# Mutating an antibody Fv against the PAC-1 PH domain

How does an antibody complement a surface where acidic and basic side chains lie among small hydroxyl groups and aromatic rings? Burying a polar group means stripping away its water, a cost that a well-placed partner has to repay. This site on the PH domain of the *Caenorhabditis elegans* GTPase-activating protein pac-1 poses that problem across helices, strands and loops.

Target: RFALPGTILQRDGVARQTWVKHQEIALGKSGKRNNWEDRWAVLCRRSLYLCVESPAYTTEKTIELGSHTRVDVCNAIVDIAYDWLSSSFSKQRHVVRIVTQNRSEHLIELNTESEMLSWISVLQSSSE

Starting Fv: VH: QVQLQQSGPRLVRPSQTLSLTCAISGDSISSGYVYWSWIRQSPSRGLEWLGRTQYGPTPINDYAVSVKSRITVNPDTSRNQFTLQLNSVTPEDTALYYCARDKQLRRDNVFDYWGQGTLVTVSS VL: QSALTQPASVSGSPGQSITISCTGTSSDDDGFNRVTWYQQHPDKAPKVLLYYDKKRASGVSSRFSGSKSGNTASLTISGLQAEDQADYHCSSYVGNDPGVFGGGTKLTVL

Co-folded model of the target and the binder:
Amino acid sequence: RFALPGTILQRDGVARQTWVKHQEIALGKSGKRNNWEDRWAVLCRRSLYLCVESPAYTTEKTIELGSHTRVDVCNAIVDIAYDWLSSSFSKQRHVVRIVTQNRSEHLIELNTESEMLSWISVLQSSSE
Amino acid sequence: QVQLQQSGPRLVRPSQTLSLTCAISGDSISSGYVYWSWIRQSPSRGLEWLGRTQYGPTPINDYAVSVKSRITVNPDTSRNQFTLQLNSVTPEDTALYYCARDKQLRRDNVFDYWGQGTLVTVSS
Amino acid sequence: QSALTQPASVSGSPGQSITISCTGTSSDDDGFNRVTWYQQHPDKAPKVLLYYDKKRASGVSSRFSGSKSGNTASLTISGLQAEDQADYHCSSYVGNDPGVFGGGTKLTVL
């Protein structure tokens, strides 16, 4: 993960943020059970920032990000990752698939169904 | 510093709705990066998480399976507070009710600030 | 019954060390998640002692320490003092339930 620290976001552009599990996968693939990494997800305007740590330097109107990757969600396709709903899991999984315009593919996992549905909604709004 | 102040009735009759309010100072219900939870405590069941809300464009509401058919947790951004409604109560809902700030830490939840508690008795 | 199991009570004399266990039922996919420990004195709300299994909350004495091995988390209180007499609760994410508490442990200082 090679994004530089020091990116500053305006709070009024942030739609949602929370801890997720994330993996980037090959286009059209399902991902692997052992490839998940914890990331603090910040959706700001049309970008999803996946941070190694939650922001340490938040102020009244700004959020300063540490080490992160950025996913451009403009025109992305965002939906439930239906292949993670398999009955082979011992519990229900809440996984979102994001396919970007430039053909990168990302999975993020939320803890609850309400979290997953809310994140799909805000990601779809940010994608147009 | 964050403070949570609870209010609401202490006696509720069976089949009625239990309603409690939690007023927040030192933080904002609309911040969108923490959850706001209700937790209750009884001698027989100990501490029991009931539900939570997170403000946002599409609000997040999570409820414990045991009460999810009867519970609603609502934010009130104009008064910087949130409420608990628990419908169709029975004497088994008698408990000490707490509100708490619910800080997420890498898929873990830490309740770092708590209200003072409200003992609610459900009895005829 | 809670999915997190704690002993109902534990006791110790001043100056001794005691350990309170919190045993989870394992999740098939995620294992036993991070544990948060709370201290609760009579007629008071719970207060965070440790989170992330072993990180101390601000202002918490180094006499409180935590560990986790397999499906069991442990809270250790060294140099037991009279003011440590309280109820202790563990909490974790279990299955799809974000706020599961153990049954609580009453610590008596003899």

All structures and binding effects here are predicted by computation, not measured. Numbering is sequential along each chain. Binder residues carry a VH or VL prefix, and unprefixed residues belong to the target. Each design is built on the incumbent, the best so far, and compared with it.

## Design 1: VH I60L

VH I60, in CDR-H2, rests against target R16, S114, E115 and S118. Changing it to leucine is predicted to be deleterious, so the starting Fv remains the incumbent.

Leucine touches the same residues, and VH Q54 gains a hydrogen bond to the Q17 backbone. However, VH P57 loses V122 and VH T58 loses S118. Moving the side chain's branch point probably shifts how the loop sits on the target helix.

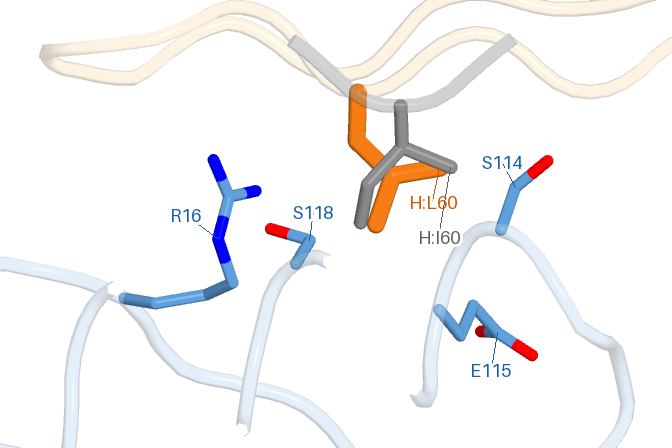
VH I60L beside target R16, S114, E115 and S118, with the old side chain gray, the new one orange and target residues blue. In every panel, a dashed line is a polar contact in that particular model; some don't hold up in repeat predictions, and the text doesn't count them.

## Design 2: VH Q54Y

Tyrosine replaces the CDR-H2 glutamine that hydrogen-bonds to R16. The design underperforms severely in silico.

No reliable binding mode emerges, so there are no new contacts to read. A rigid ring may not fit where the slimmer amide meets the arginine.

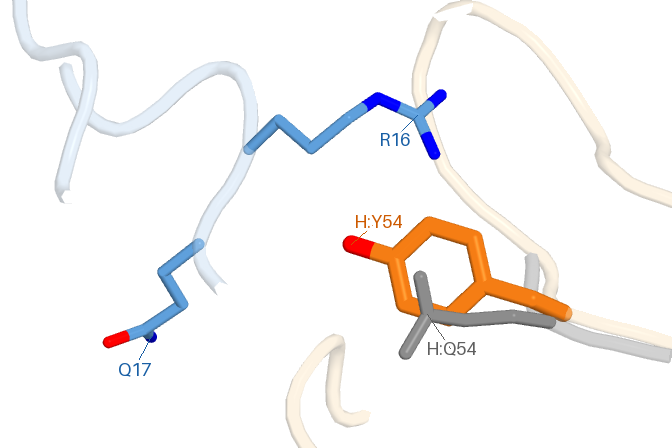
VH Q54Y with target R16 and Q17.

## Design 3: VH I60N

The isoleucine lying against R16, S114, E115 and S118 becomes asparagine. This mutation is predicted to be strongly deleterious.

The Fv cannot be placed on the target with confidence. Although the neighbors are polar, their carbon atoms plausibly offer a packing surface that suits a hydrocarbon better than an amide.

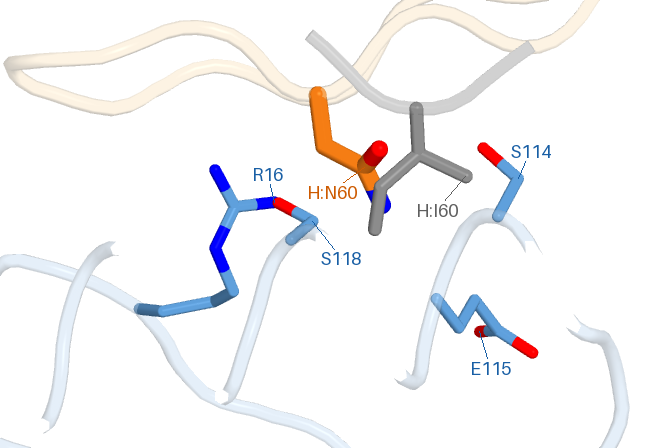
VH I60N among target R16, S114, E115 and S118.

## Design 4: VH P59R

VH P59, a CDR-H2 residue that only grazes R16 and S114, becomes arginine. The design outperforms the starting Fv in silico and becomes the incumbent.

Arginine is just as peripheral. Next door, VH T58 trades its packing on S118 and its hydrogen bond to S121 for a new hydrogen bond to S118, while VL D28 leaves S90. These contacts do not clearly explain the gain, though removing proline's backbone constraint may let the loop settle differently.

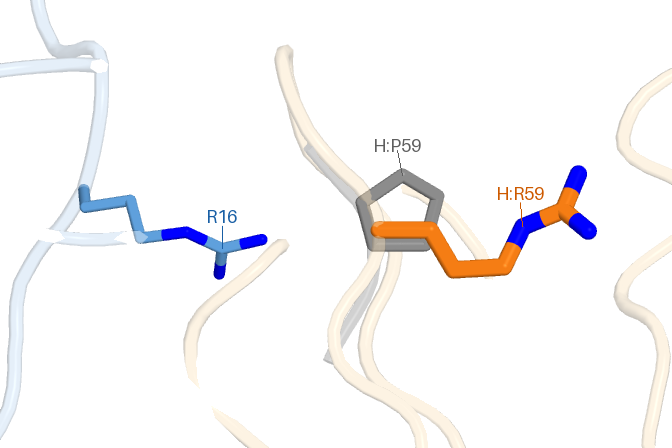
VH P59R near target R16.

## Design 5: VH I60T

Threonine takes the place of VH I60 and its packing against R16, S114, E115 and S118. In silico, the design underperforms the incumbent by a wide margin.

The modelled complex is too uncertain to interpret. Threonine keeps isoleucine's beta branch but is smaller and polar. Together with leucine and asparagine, it suggests that this position needs both shape and hydrophobic bulk.

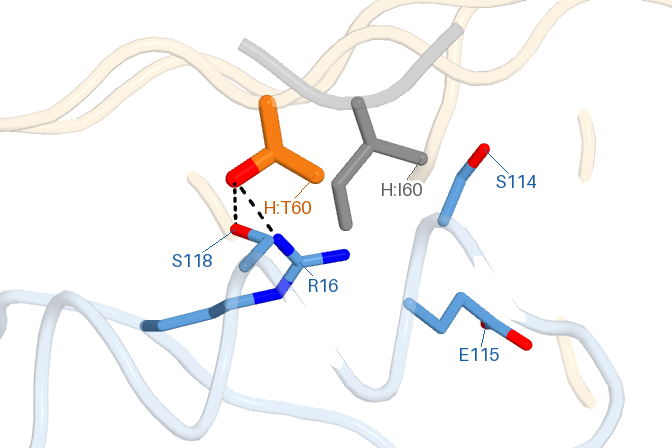
VH I60T with target R16, S114, E115 and S118.

## Design 6: VH R59W

The incumbent's VH R59, in glancing contact with R16 and S114, becomes tryptophan. The change is predicted to be strongly deleterious, and arginine stays.

Tryptophan finds no lasting partner. VH T58 loses its hydrogen bonds to S118, and the salt bridge to D38 passes from VH R107 to VH R106. New hydrogen bonds to S114 and N111 appear not to compensate. The bulky ring may act indirectly by disturbing CDR-H2.

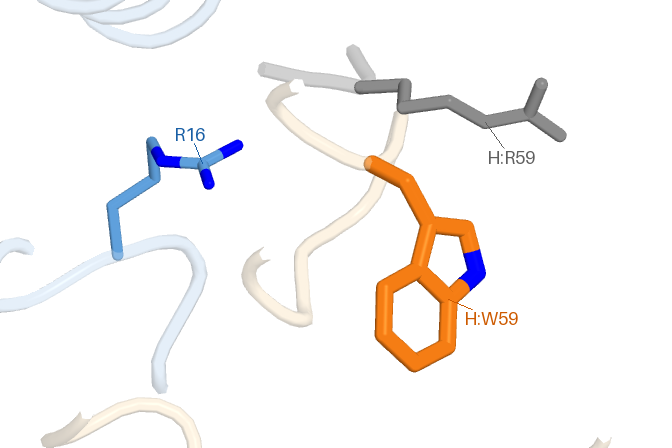
VH R59W near target R16.

## Design 7: VL G95L

In CDR-L3, leucine replaces a glycine that scarcely reaches K91. The mutation is predicted to be beneficial and joins VH P59R in the incumbent.

Leucine packs against K91 and N111. The backbones of VL V94 and VL N96 now hydrogen-bond to N111, and VL N96 also bonds to H94. Packing along the lysine's aliphatic stem may steady the loop for these polar contacts.

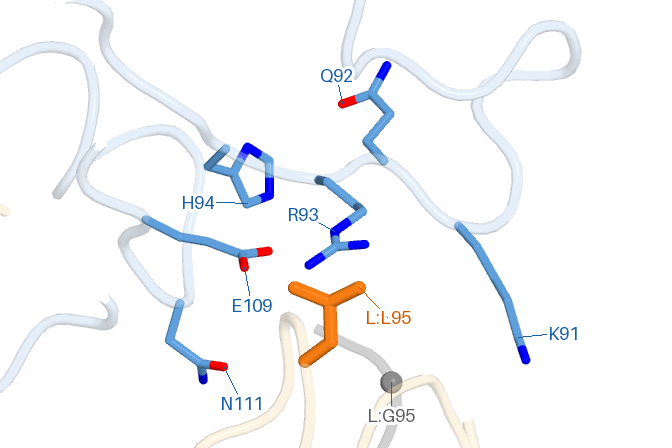
VL G95L with target K91, Q92, R93, H94, E109 and N111.

## Design 8: VH Q54N, VH K103L and VL L95G

VH Q54 hydrogen-bonds to R16, VH K103 in CDR-H3 has no persistent target contact, and VL L95 lies against K91 and N111. With asparagine, leucine and glycine in their respective places, the design underperforms in silico and is set aside.

VH N54 keeps the R16 bond, VH L103 stays unengaged, and VH Y33 picks up W40. VL G95 loses leucine's packing, and the neighboring hydrogen bonds to H94 and N111 disappear. That loss is a plausible cause, but the mutations are not separated here.

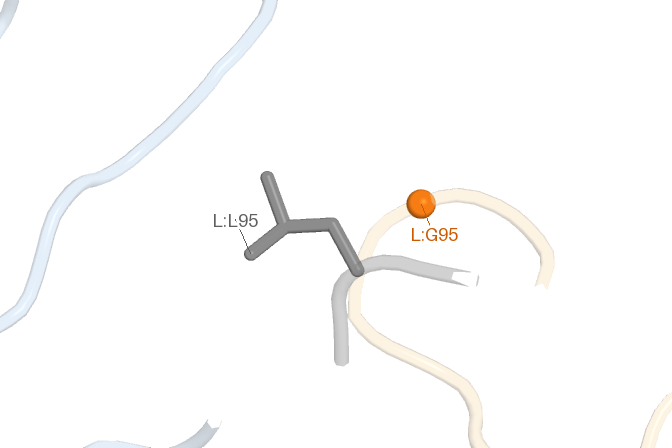
VL L95G, with the old binder superimposed on the new pose and no target residue near enough to draw.

## Design 9: VH R107S

VH R107, in CDR-H3, packs against D38 and forms a salt bridge with it. Shortening it to serine is predicted to be deleterious.

Serine only brushes K21 and D38, and the CDR-L3 backbone bonds to N111 are lost. Despite added contacts with W40 and S118 elsewhere, the design probably misses arginine's reach and charge.

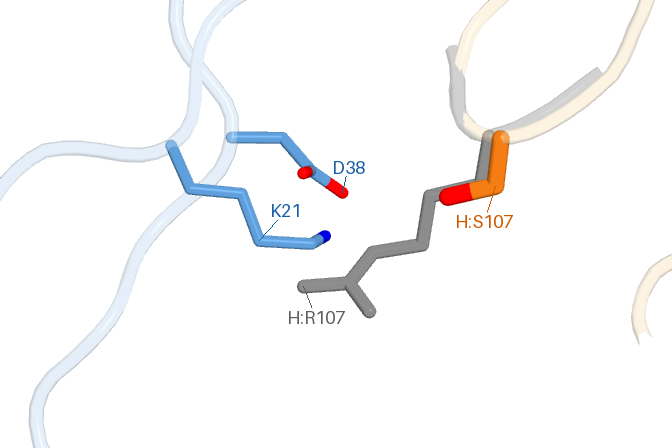
VH R107S with target K21 and D38.

## Design 10: VH R107Y

The same arginine, paired with D38, now becomes tyrosine. The result underperforms the incumbent in silico.

Tyrosine preserves the packing against D38 but cannot form the salt bridge. Since small and large neutral residues both fall short, positive charge seems to matter here.

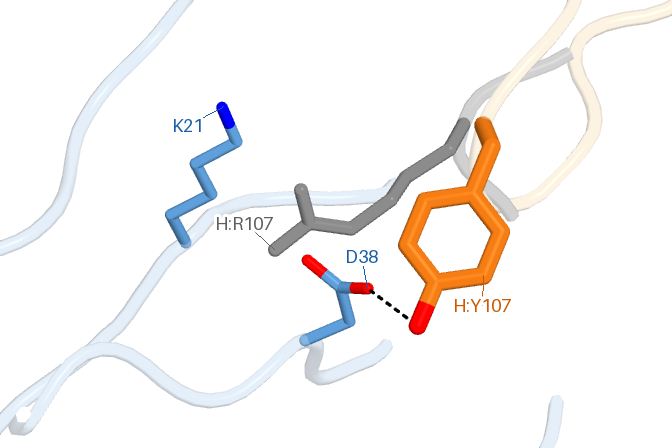
VH R107Y with target K21 and D38.

## Design 11: VH Y33I, VL R34Y and VL L95G

VH Y33 in CDR-H1 leans on Q17, VL R34 in CDR-L1 has no stable target partner, and VL L95 contacts K91 and N111. Changing them to isoleucine, tyrosine and glycine, respectively, is predicted to be beneficial. The new incumbent carries all three mutations and keeps VH R59.

VH I33 retains Q17 and reaches Y57, which also gains packing from VH V34 and both packing and a hydrogen bond from VH D27. VL Y34 stays unengaged, and CDR-L3 gives up contacts that came with leucine. The smaller side chain at VH 33 may let CDR-H1 close around Y57, outweighing that loss, but no mutation can be credited alone.

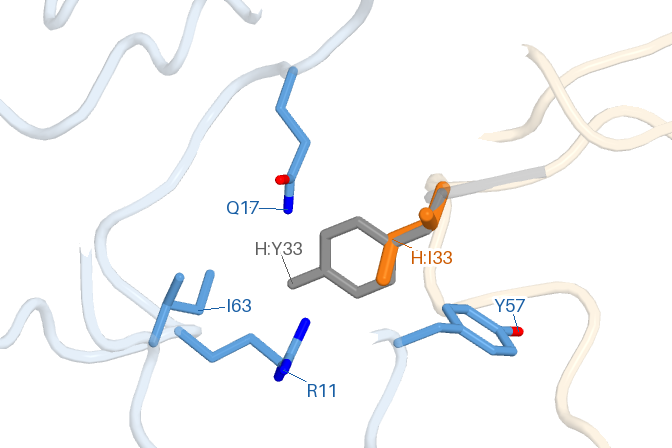
VH Y33I with target R11, Q17, Y57 and I63.

## Design 12: VH Y35W, VH P57L and VL D30G

VH Y35 in CDR-H1 packs against and hydrogen-bonds to E115, VH P57 in CDR-H2 touches A15 and V122, and VL D30 in CDR-L1 forms a salt bridge with R93. Substituting tryptophan, leucine and glycine makes the design underperform heavily in silico.

VH W35 keeps the packing without the hydrogen bond, VH L57 moves onto V14 and A15, and VL G30 merely skims R33. Hydrogen bonds appear to R11, T18 and S114, but VH D27 loses Y57 and VH T58 loses its backbone bond to S118. Lost pairing with E115 and R93 may contribute, though each mutation's share is unresolved.

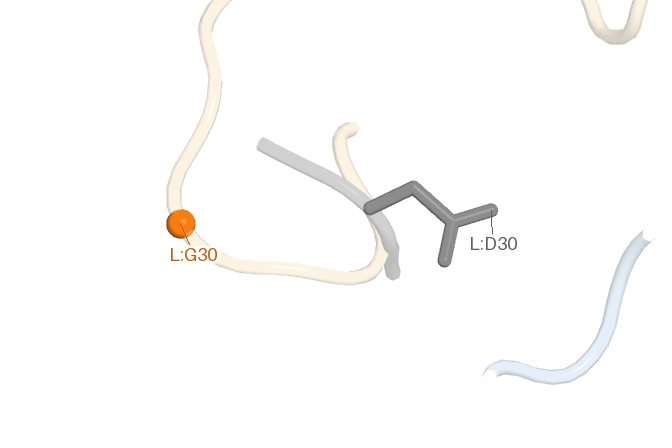
VL D30G, with the old binder overlaid on the new pose and no target residue within drawing range.

## Design 13: VH R106S

VH R106, in CDR-H3, lies against W19 and D38, hydrogen-bonds to the V52 backbone and forms a salt bridge with E53. Serine here is predicted to be deleterious.

It still contacts W19 and D38 and adds a hydrogen bond to D38, but reaches neither V52 nor E53. VL contacts with S90, Q92 and N111 also drop away. Spanning this patch likely takes a long, cationic side chain.

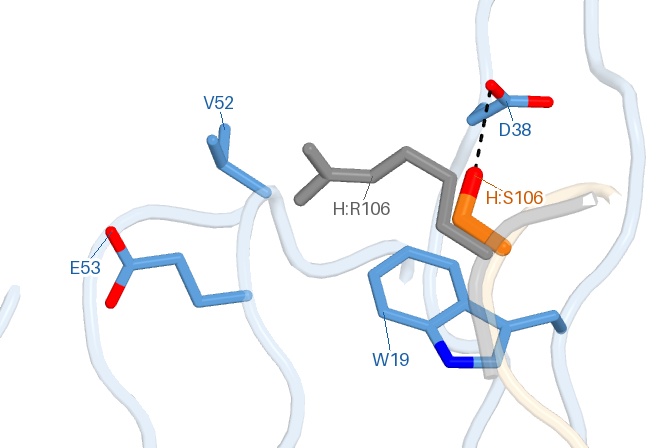
VH R106S with target W19, D38, V52 and E53.

## Design 14: VH T58R

VH T58, in CDR-H2, bonds through its backbone to R16 and S118, while its side chain packs against and hydrogen-bonds to S118. The swap to arginine is predicted to be roughly neutral, and the incumbent keeps threonine.

The backbone bonds survive, and arginine lies along L117, S118 and S121. Elsewhere, VL D28 and VL D30 engage K21 as VL D29 leaves S90. The added contacts may offset the missing hydroxyl bond.

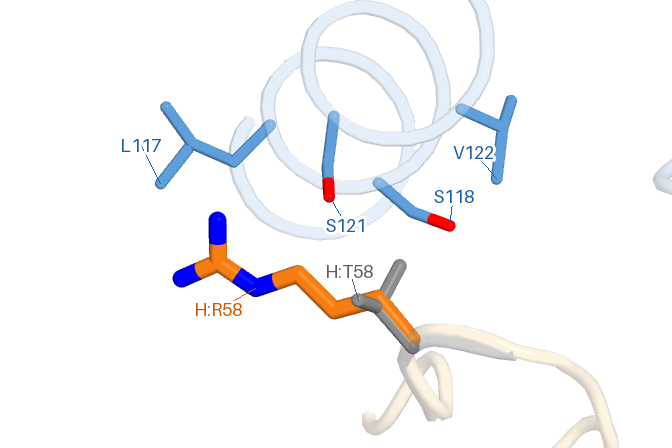
VH T58R with target L117, S118, S121 and V122.

## Design 15: VH D27N

VH D27, in CDR-H1, packs against Y57 and hydrogen-bonds to it. Its neutral counterpart, asparagine, underperforms in silico and is not kept.

VH N27 holds no consistent contact, and VH I33 and VH V34 also lose Y57. A carboxylate is generally the stronger acceptor for a phenolic hydroxyl, so aspartate may anchor this stretch of the loop.

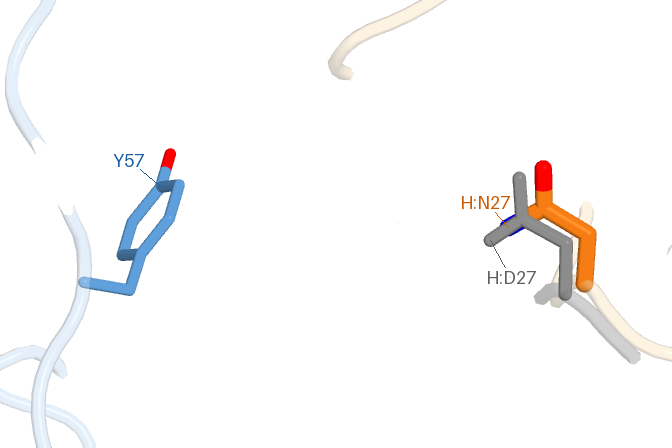
VH D27N with target Y57.

## The resulting Fv

The best design overall is design 11, which differs from the start by VH Y33I, VH P59R and VL R34Y. It far outperforms the starting Fv in silico, and its interface is predicted with confidence.

Final Fv: VH: QVQLQQSGPRLVRPSQTLSLTCAISGDSISSGIVYWSWIRQSPSRGLEWLGRTQYGPTRINDYAVSVKSRITVNPDTSRNQFTLQLNSVTPEDTALYYCARDKQLRRDNVFDYWGQGTLVTVSS VL: QSALTQPASVSGSPGQSITISCTGTSSDDDGFNYVTWYQQHPDKAPKVLLYYDKKRASGVSSRFSGSKSGNTASLTISGLQAEDQADYHCSSYVGNDPGVFGGGTKLTVL

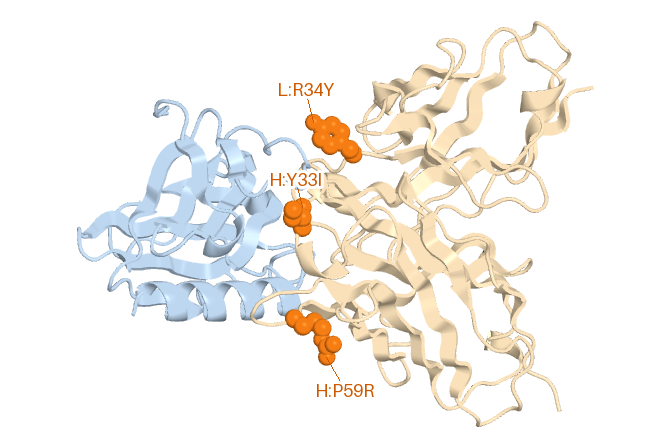
The whole final complex, with the target pale blue, the binder pale orange and side chains that differ from the start as orange spheres.

## What this target asks of a binder

Against R16 and the helix bearing S114, E115 and S118, the predictions favor a hydrophobic, beta-branched isoleucine at VH 60 amid polar partners. These are an amide at VH 54 for R16, VH Y35 and VH R52 for E115, and the backbone of VH 58, where threonine and arginine serve about equally.

In CDR-H3, they favor long cations: VH R106 for W19, V52 and E53, and VH R107 for D38. Around Y57, they favor aspartate at VH 27 with aliphatic packing from VH I33 and VH V34, although the isoleucine is tested only in combination. Arginine is preferred at VH 59, apparently for indirect reasons. On the light chain, acidic VL D30 meets R93, while VL Y93 and VL N96 hydrogen-bond to N111. Leucine at VL 95 is predicted to help on its own but is untested in the final background.

The predictions argue against polar or differently branched residues at VH 60, bulky aromatics at VH 54 or VH 59, and removing the charge at VH 27, VH 106 or VH 107. They also disfavor the combination of VH Y35W, VH P57L and VL D30G.